# Shaping a minibinder against a Sphingobacterium response regulator

A cysteine sits at the heart of our site, on a helix that mixes hydrophobic and charged side chains. It belongs to our target, a response regulator transcription factor from Sphingobacterium.

Here is the target sequence: MEKVNIAIISNVRKLRCAYRILFDQDAQSPARIVLEGPSIETFGGKIDSLGKIDFLFLDYRLVLNNTALFFSLLNDYFPRTPIFLIVDKQHFKEAQRCTNYIKAFLSTDLHPAQLFSSIRETAKCHSYF

And here is the 80-residue starting minibinder: NESDESIEQFLKLFEEDDDDEDEDILNFALKIFLSAISKLENNKELIKKSIKIAEKLLKKASGNAKKIIREILSVLRRKA

Predicted structure:
Amino acid sequence: MEKVNIAIISNVRKLRCAYRILFDQDAQSPARIVLEGPSIETFGGKIDSLGKIDFLFLDYRLVLNNTALFFSLLNDYFPRTPIFLIVDKQHFKEAQRCTNYIKAFLSTDLHPAQLFSSIRETAKCHSYF
Amino acid sequence: NESDESIEQFLKLFEEDDDDEDEDILNFALKIFLSAISKLENNKELIKKSIKIAEKLLKKASGNAKKIIREILSVLRRKA
């Protein structure tokens, strides 16, 4: 089964590392992290050389102050790319302002099996026409 | 081994500094780390390093993080 390519944007190093380990440790994982960094600007020179990015994992911390502007900029870098917004339980209410810009929320409480299922389901629907 | 390399990078992040992080983010990272070290075999140096780092983390931990770190240590010590 071909893995989906994920870009992750988060200023929290431990969060990026945790997702990389999660996908790397399981041969049956539906995904791999092919691009990661603390900000959109990190990717300016790399996007063309890395090929297609299937999904974007985005840390909610990056978008709360200027939500509409940030998602507009993000769309310039990753047009028509499904966005999953990483959020912890304590900040889920605040992150609700992002609902119309994203495919789904990713809770930090989410069990790995549920995450893998969500990725597979989204990949199937995304290619379905 | 890509998994071992990822674990070493994660340990380095834990060792460097404790930033103020949301408890839920820390718990998520620790749960993933627990899963990864549970599969760790035949790398005695990485096991030993992981124990040292986990022991340091335990001293600073509170709440649910402390519980997860205790489980991490239990697993690692059985492998040592």
């Amino acid at each position: 089964m071909e893995k989906v390519n994920i870009a992750i944007i988060s200023n929290v190093r431990k969060l990026r590392c945790a997702y990389r380990i999660l996908f790397d440790q399981d041969a049956q994982s539906p995904a791999r992290i092919v691009l990661e960094g603390p900000s959109i600007e990190t990717f300016g020179g790399k996007i063309d050389s890395l090929g297609k990015i299937d999904f974007l994992f985005l840390d909610y911390r990056l978008v709360l102050n200027n939500t509409a502007l940030f998602f507009s900029l993000l769309n310039d870098y990753f047009p028509r790319t499904p966005i999953f917004l990483i959020v912890d339980k304590q900040h889920f209410k605040e992150a609700q302002r992002c609902t119309n810009y994203i495919k789904a929320f990713l809770s930090t409480d989410l069990h790995p099996a549920q995450l893998f299922s969500s990725i597979r389901e989204t990949a199937k629907c995304h290619s379905y026409f | 081994n890509e998994s071992d390399e990822s674990i070493e990078q994660f340990l380095k992040l834990f060792e460097e500094d404790d930033d103020d992080e949301d408890e839920d983010i820390l718990n998520f990272a620790l749960k993933i780390f627990l899963s990864a070290i549970s599969k760790l075999e035949n790398n005695k140096e990485l096991i030993k390093k992981s124990i040292k780092i986990a022991e340091k983390l335990l001293k600073k931990a509170s709440g649910n993080a402390k519980k997860i770190i205790r489980e991490i240590l239990s697993v690692l010590r059985r492998k040592a």

Every structure and binding change here is computed, and none is measured. Each variant mutates the parent, meaning the best binder so far, and only improvements are carried forward.

## Along the target helix

We begin with Ser35Gln, in the binder's second helix, where serine hydrogen-bonds to target Gln25. This variant is predicted to bind as strongly as the parent. Glutamine keeps that bond and reaches target Pro112, to no apparent benefit.

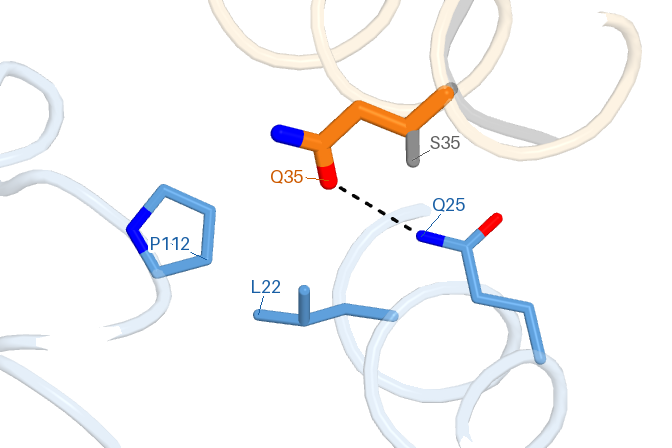
Ser35Gln near target Leu22, Gln25 and Pro112, with the old side chain gray, the new one orange and target residues blue. These views use one predicted model apiece and draw its polar contacts as dashes; the text counts only contacts that most of the models share.

Ile7Thr changes a first-helix residue that grazes target Ile21. The mutation does not alter predicted binding. Threonine makes no lasting contact, suggesting a peripheral position.

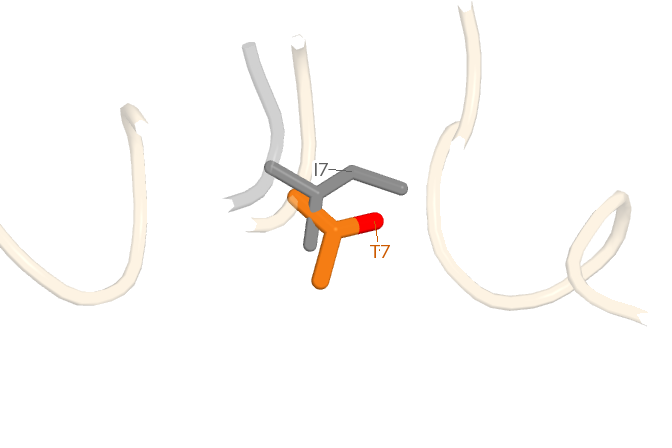
Ile7Thr, with the old binder overlaid on the new pose and no target residue near enough to draw.

Ser6Gly removes a side chain that rests on target Ile21 and hydrogen-bonds to Asp24. The variant outbinds the parent in the model and replaces it. Glycine only brushes Ile21, while binder Ile25 picks up target Val12. That contact also appeared in both neutral variants, so the gain remains unexplained.

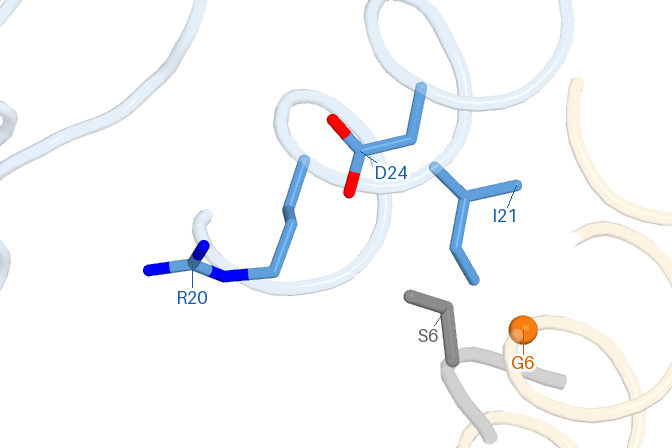
Ser6Gly beside target Arg20, Ile21 and Asp24.

## The hydrophobic center and its flanks

Now take Gln9Tyr/Ile32Pro. The glutamine skims target Cys17 and Arg20, and the isoleucine lies against Ala18, Ile21 and Leu22. This variant is predicted to bind far more weakly than the parent. No reliable pose emerges. Proline probably disrupts the second helix, though we cannot separate the two mutations.

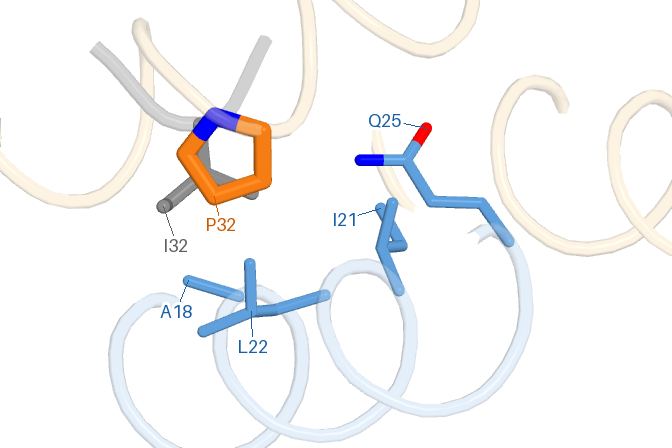
Ile32Pro with target Ala18, Ile21, Leu22 and Gln25.

Phe10Thr/Lys31Asp replaces a ring covering target Cys17, Ala18 and Ile21, and a lysine just reaching Asp109. Together they reduce predicted binding. Threonine merely grazes Ile21, and aspartate holds no contact. Lost hydrophobic packing is a likely cause, perhaps alongside repulsion from Asp109.

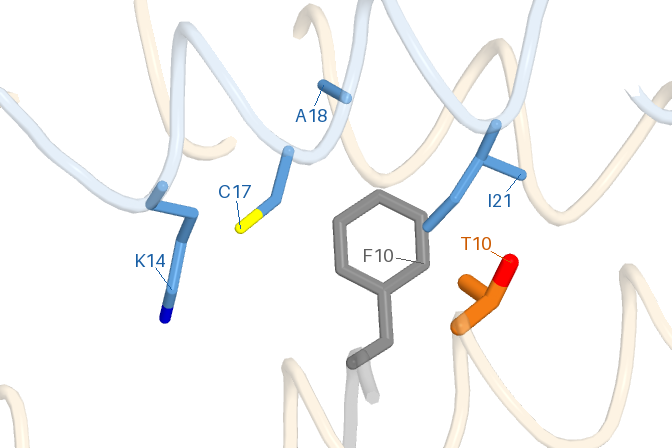
Phe10Thr facing target Lys14, Cys17, Ala18 and Ile21.

Asp19Pro/Lys31Arg changes a loop residue with no stable target contact, and that same lysine near target Asp109. This binder is expected to outbind the parent, and we keep both mutations. The contacts are essentially unchanged and offer no explanation, though proline might stiffen the loop.

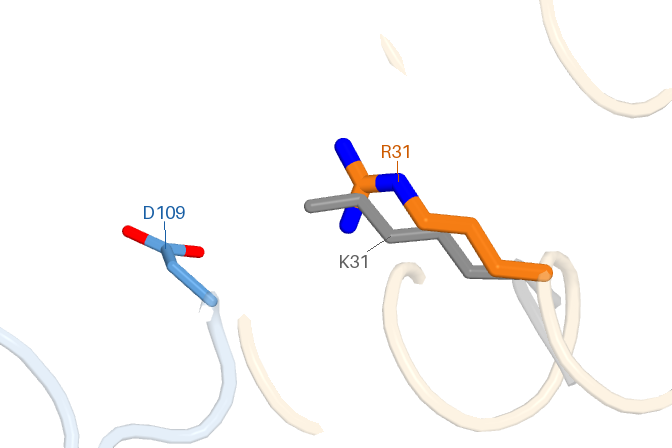
Lys31Arg beside target Asp109.

Next comes Leu13Val/Ile25Val. The leucine meets target Arg13, Lys14 and Cys17, with a backbone hydrogen bond to Lys14; the isoleucine meets target Leu15 and Arg61. Predicted binding is about as strong as the parent's. Binder Val13 keeps its packing partners without the bond, Val25 retains target Leu15, and binder Leu26 gains target Lys14. Apparently enough packing survives.

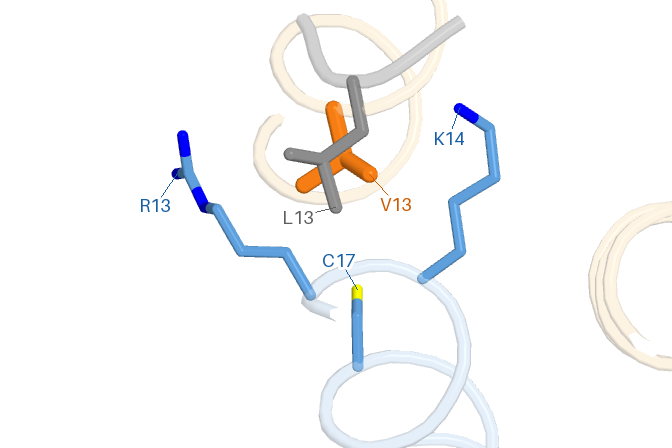
Leu13Val against target Arg13, Lys14 and Cys17.

Ala36Tyr enlarges a second-helix residue whose backbone hydrogen-bonds to target Gln25. The mutation lowers computed binding. Tyrosine leans on Gln25 instead, while binder Phe10, Leu13 and Phe14 all lose some packing, as though its bulk unsettles the first helix's fit.

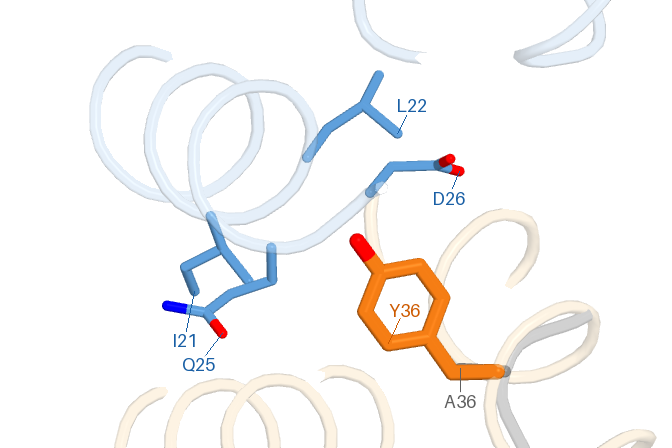
Ala36Tyr near target Ile21, Leu22, Gln25 and Asp26, with the old binder overlaid on the new pose.

## The basic patch and neighboring surfaces

In Leu13Tyr/Glu16Arg, we change the leucine spanning target Arg13, Lys14 and Cys17, and a loop glutamate salt-bridged to Arg13. This binder falls far below the parent in predicted binding. Tyrosine packs only against Lys14, and the bridge disappears. Both a bulky ring and a positive charge facing a basic patch could contribute.

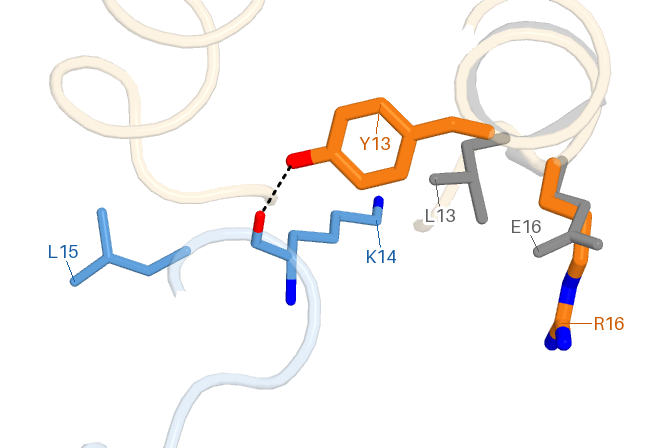
Leu13Tyr/Glu16Arg near target Lys14 and Leu15, with the old binder overlaid on the new pose.

Consider Leu13Phe/Lys39Arg, involving the same leucine and a lysine that hydrogen-bonds to the backbone of target Gln25. The variant is modelled to bind far more weakly. Phenylalanine keeps leucine's packing partners and arginine bridges to target Asp26, but binder Phe10 loses target Cys17, and binder Ile32 loses target Ile21. Either larger residue may disturb the central fit.

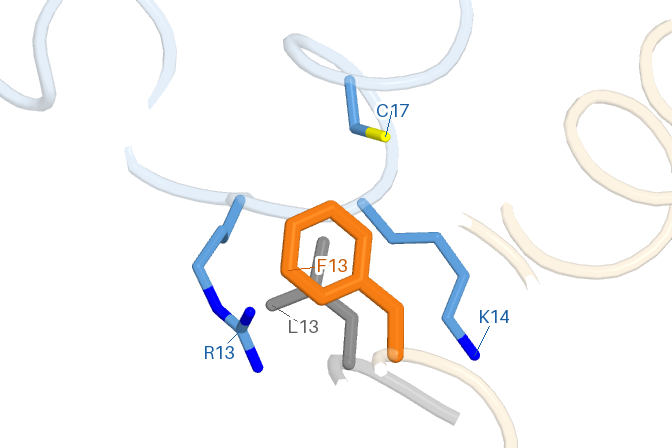
Leu13Phe against target Arg13, Lys14 and Cys17.

Ile25Val now comes alone, shortening the side chain against target Leu15 and Arg61. It leaves predicted binding about the same. Valine holds only Leu15, so the Arg61 contact seems dispensable.

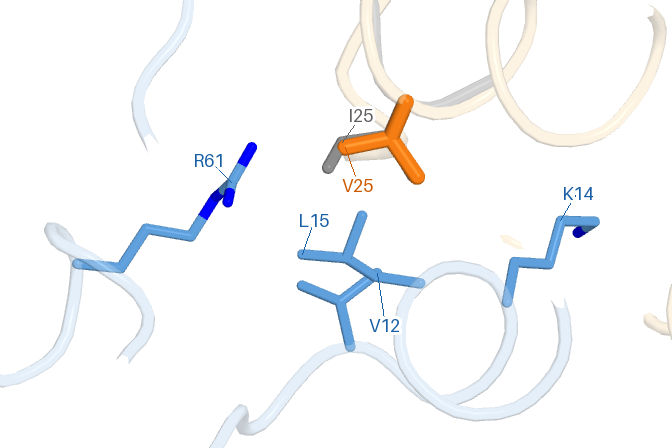
Ile25Val among target Val12, Lys14, Leu15 and Arg61.

Phe10Trp/Glu16Ser alters the ring over target Cys17, Ala18 and Ile21, and the salt bridge to Arg13. This binder is predicted to underperform the parent. Tryptophan leaves Cys17 and hydrogen-bonds to target Gln25, while serine hydrogen-bonds to Arg13. Binder Leu13 and Phe14 also lose contacts, which the new bonds may fail to offset.

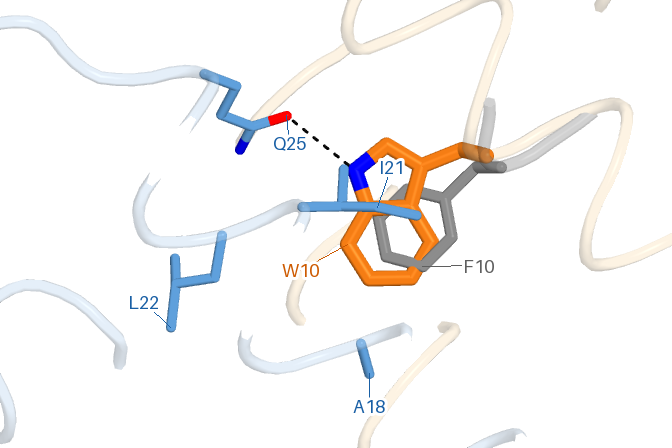
Phe10Trp near target Ala18, Ile21, Leu22 and Gln25, with the old binder overlaid on the new pose.

With Ile32Tyr/Ala36Glu, we revisit the isoleucine on target Ala18, Ile21 and Leu22, and the alanine bonded to Gln25. Computed binding is far weaker than the parent's. The pose shifts: tyrosine leaves Ile21 and reaches target Tyr19 and Pro112, and glutamate lands near target Asp26. Crowding and charge repulsion are both plausible.

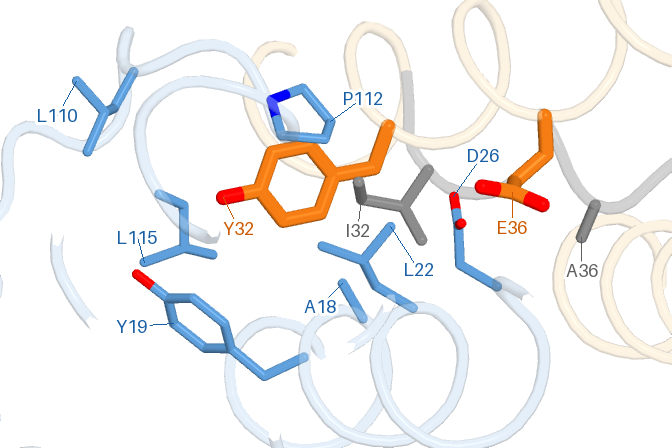
Ile32Tyr/Ala36Glu with target Ala18, Tyr19, Leu22, Asp26 and Pro112.

## Between the rim and the center

Glu2Asp shortens a residue near the binder's amino terminus that lightly touches target Asp24. The mutation makes no real difference to predicted binding. Aspartate has no steady partner, and there was probably little to lose.

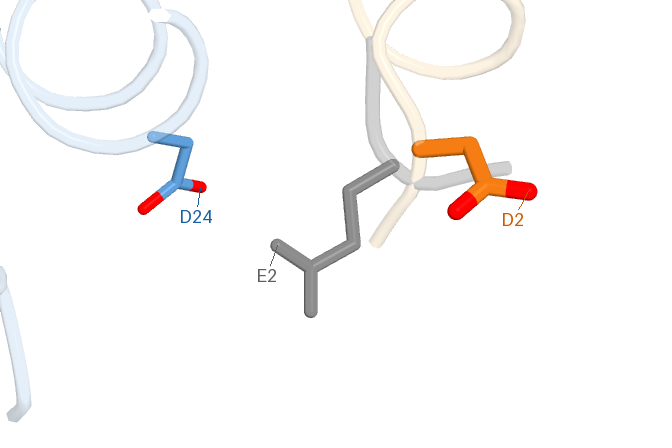
Glu2Asp near target Asp24.

Gln9Asn trims a first-helix side chain that skims target Cys17. This binder matches the parent in predicted strength. Asparagine skims it too, consistent with a marginal role.

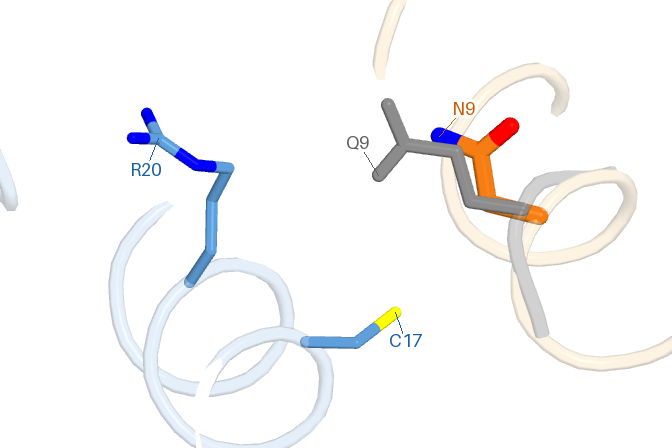
Gln9Asn beside target Cys17 and Arg20.

Now take Asp22Gly, at a loop aspartate that forms a salt bridge with target Arg61 but lies near target Asp88. The variant is predicted to bind more strongly and becomes the parent. Glycine hardly reaches Arg61. Relief from repulsion, or a freer loop, may outweigh the lost bridge.

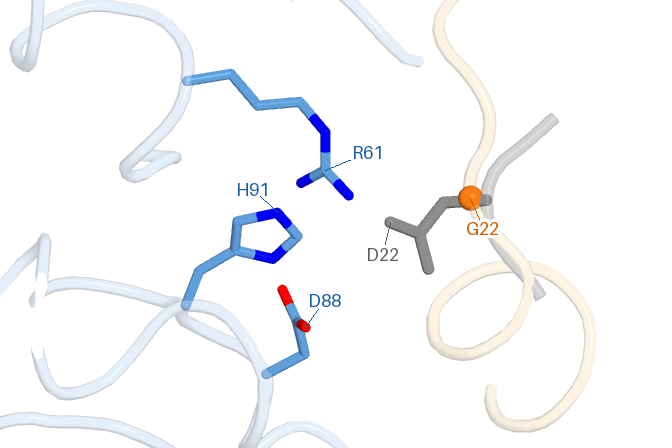
Asp22Gly near target Arg61, Asp88 and His91.

Phe10Trp/Leu13Arg changes the ring on target Cys17, Ala18 and Ile21, and the leucine on target Arg13, Lys14 and Cys17. The pair sharply reduces modelled binding. Tryptophan loses Ala18, and arginine keeps the packing but loses the backbone bond to Lys14. Binder Ile25 also sheds contacts. An oversized ring and added positive charge beside basic residues may both hurt.

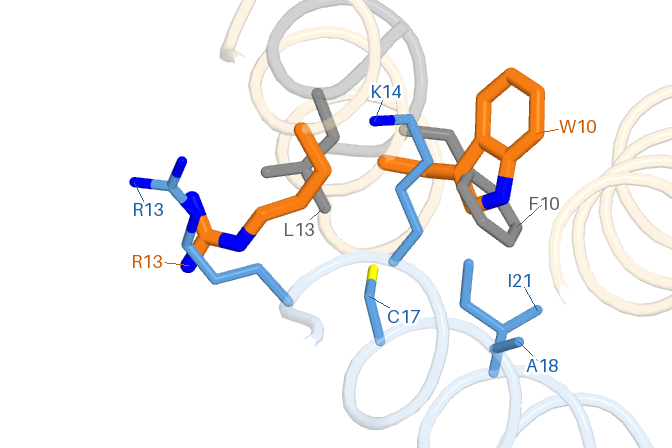
Phe10Trp/Leu13Arg against target Arg13, Lys14, Cys17, Ala18 and Ile21.

Glu2Leu/Ile32Val replaces a glutamate that now lacks any steady contact, and the isoleucine on target Ala18, Ile21 and Leu22. This binder is predicted to outbind the parent and takes its place. Leucine settles against target Ile21, Asp24 and Gln25, adding a backbone-to-backbone hydrogen bond with Asp24. Valine gives up Leu22, which binder Phe28 picks up, while binder Glu16 loses its salt bridge. The new terminal anchor could explain the gain, but neither mutation is tested alone.

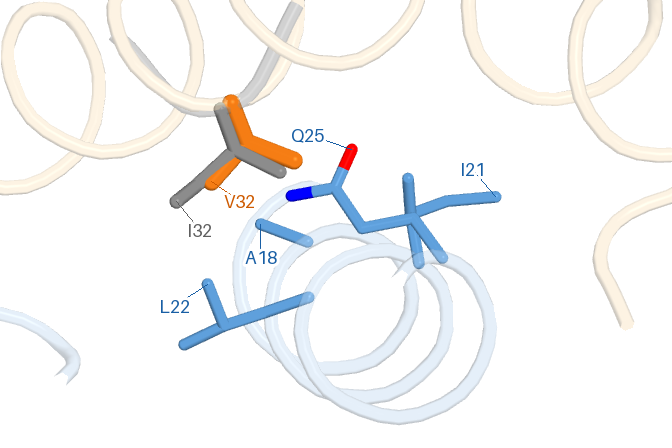
Ile32Val with target Ala18, Ile21, Leu22 and Gln25.

## The whole interface

The best design carries Glu2Leu/Ser6Gly/Asp19Pro/Asp22Gly/Lys31Arg/Ile32Val. Its predicted binding is far stronger than the starting binder's, and its interface is modelled with confidence.

Here is its sequence: NLSDEGIEQFLKLFEEDDPDEGEDILNFALRVFLSAISKLENNKELIKKSIKIAEKLLKKASGNAKKIIREILSVLRRKA

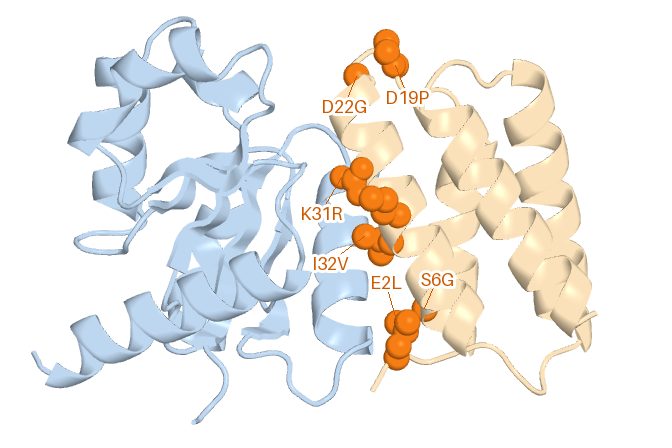
The final complex, with the target pale blue, the binder pale orange and side chains that differ from the start as orange spheres.

So what does this target want? The predictions favor a closely fitted hydrophobic center: binder Phe10 over target Cys17, Ala18 and Ile21, with leucine or valine at binder position 13 and isoleucine or valine at 25 and 32. Binder Phe28, never mutated, covers target Leu15, Ala18, Tyr19 and Leu22.

Around that center, the favored binder has leucine at 2, glycine at 6 and 22, and proline at 19. Its Glu21, Asp24 and Arg31 form salt bridges with target Lys14, Arg61 and Asp109, respectively, and its Ser35, Ala36 and Lys39 hydrogen-bond to target Gln25.

The predictions disfavor tyrosine at binder position 36. Judging only from paired mutations, they also argue against threonine or tryptophan at 10, aromatic rings at 13, proline or tyrosine at 32, positive charges facing target Arg13 and Lys14, and acids facing target Asp26 or Asp109.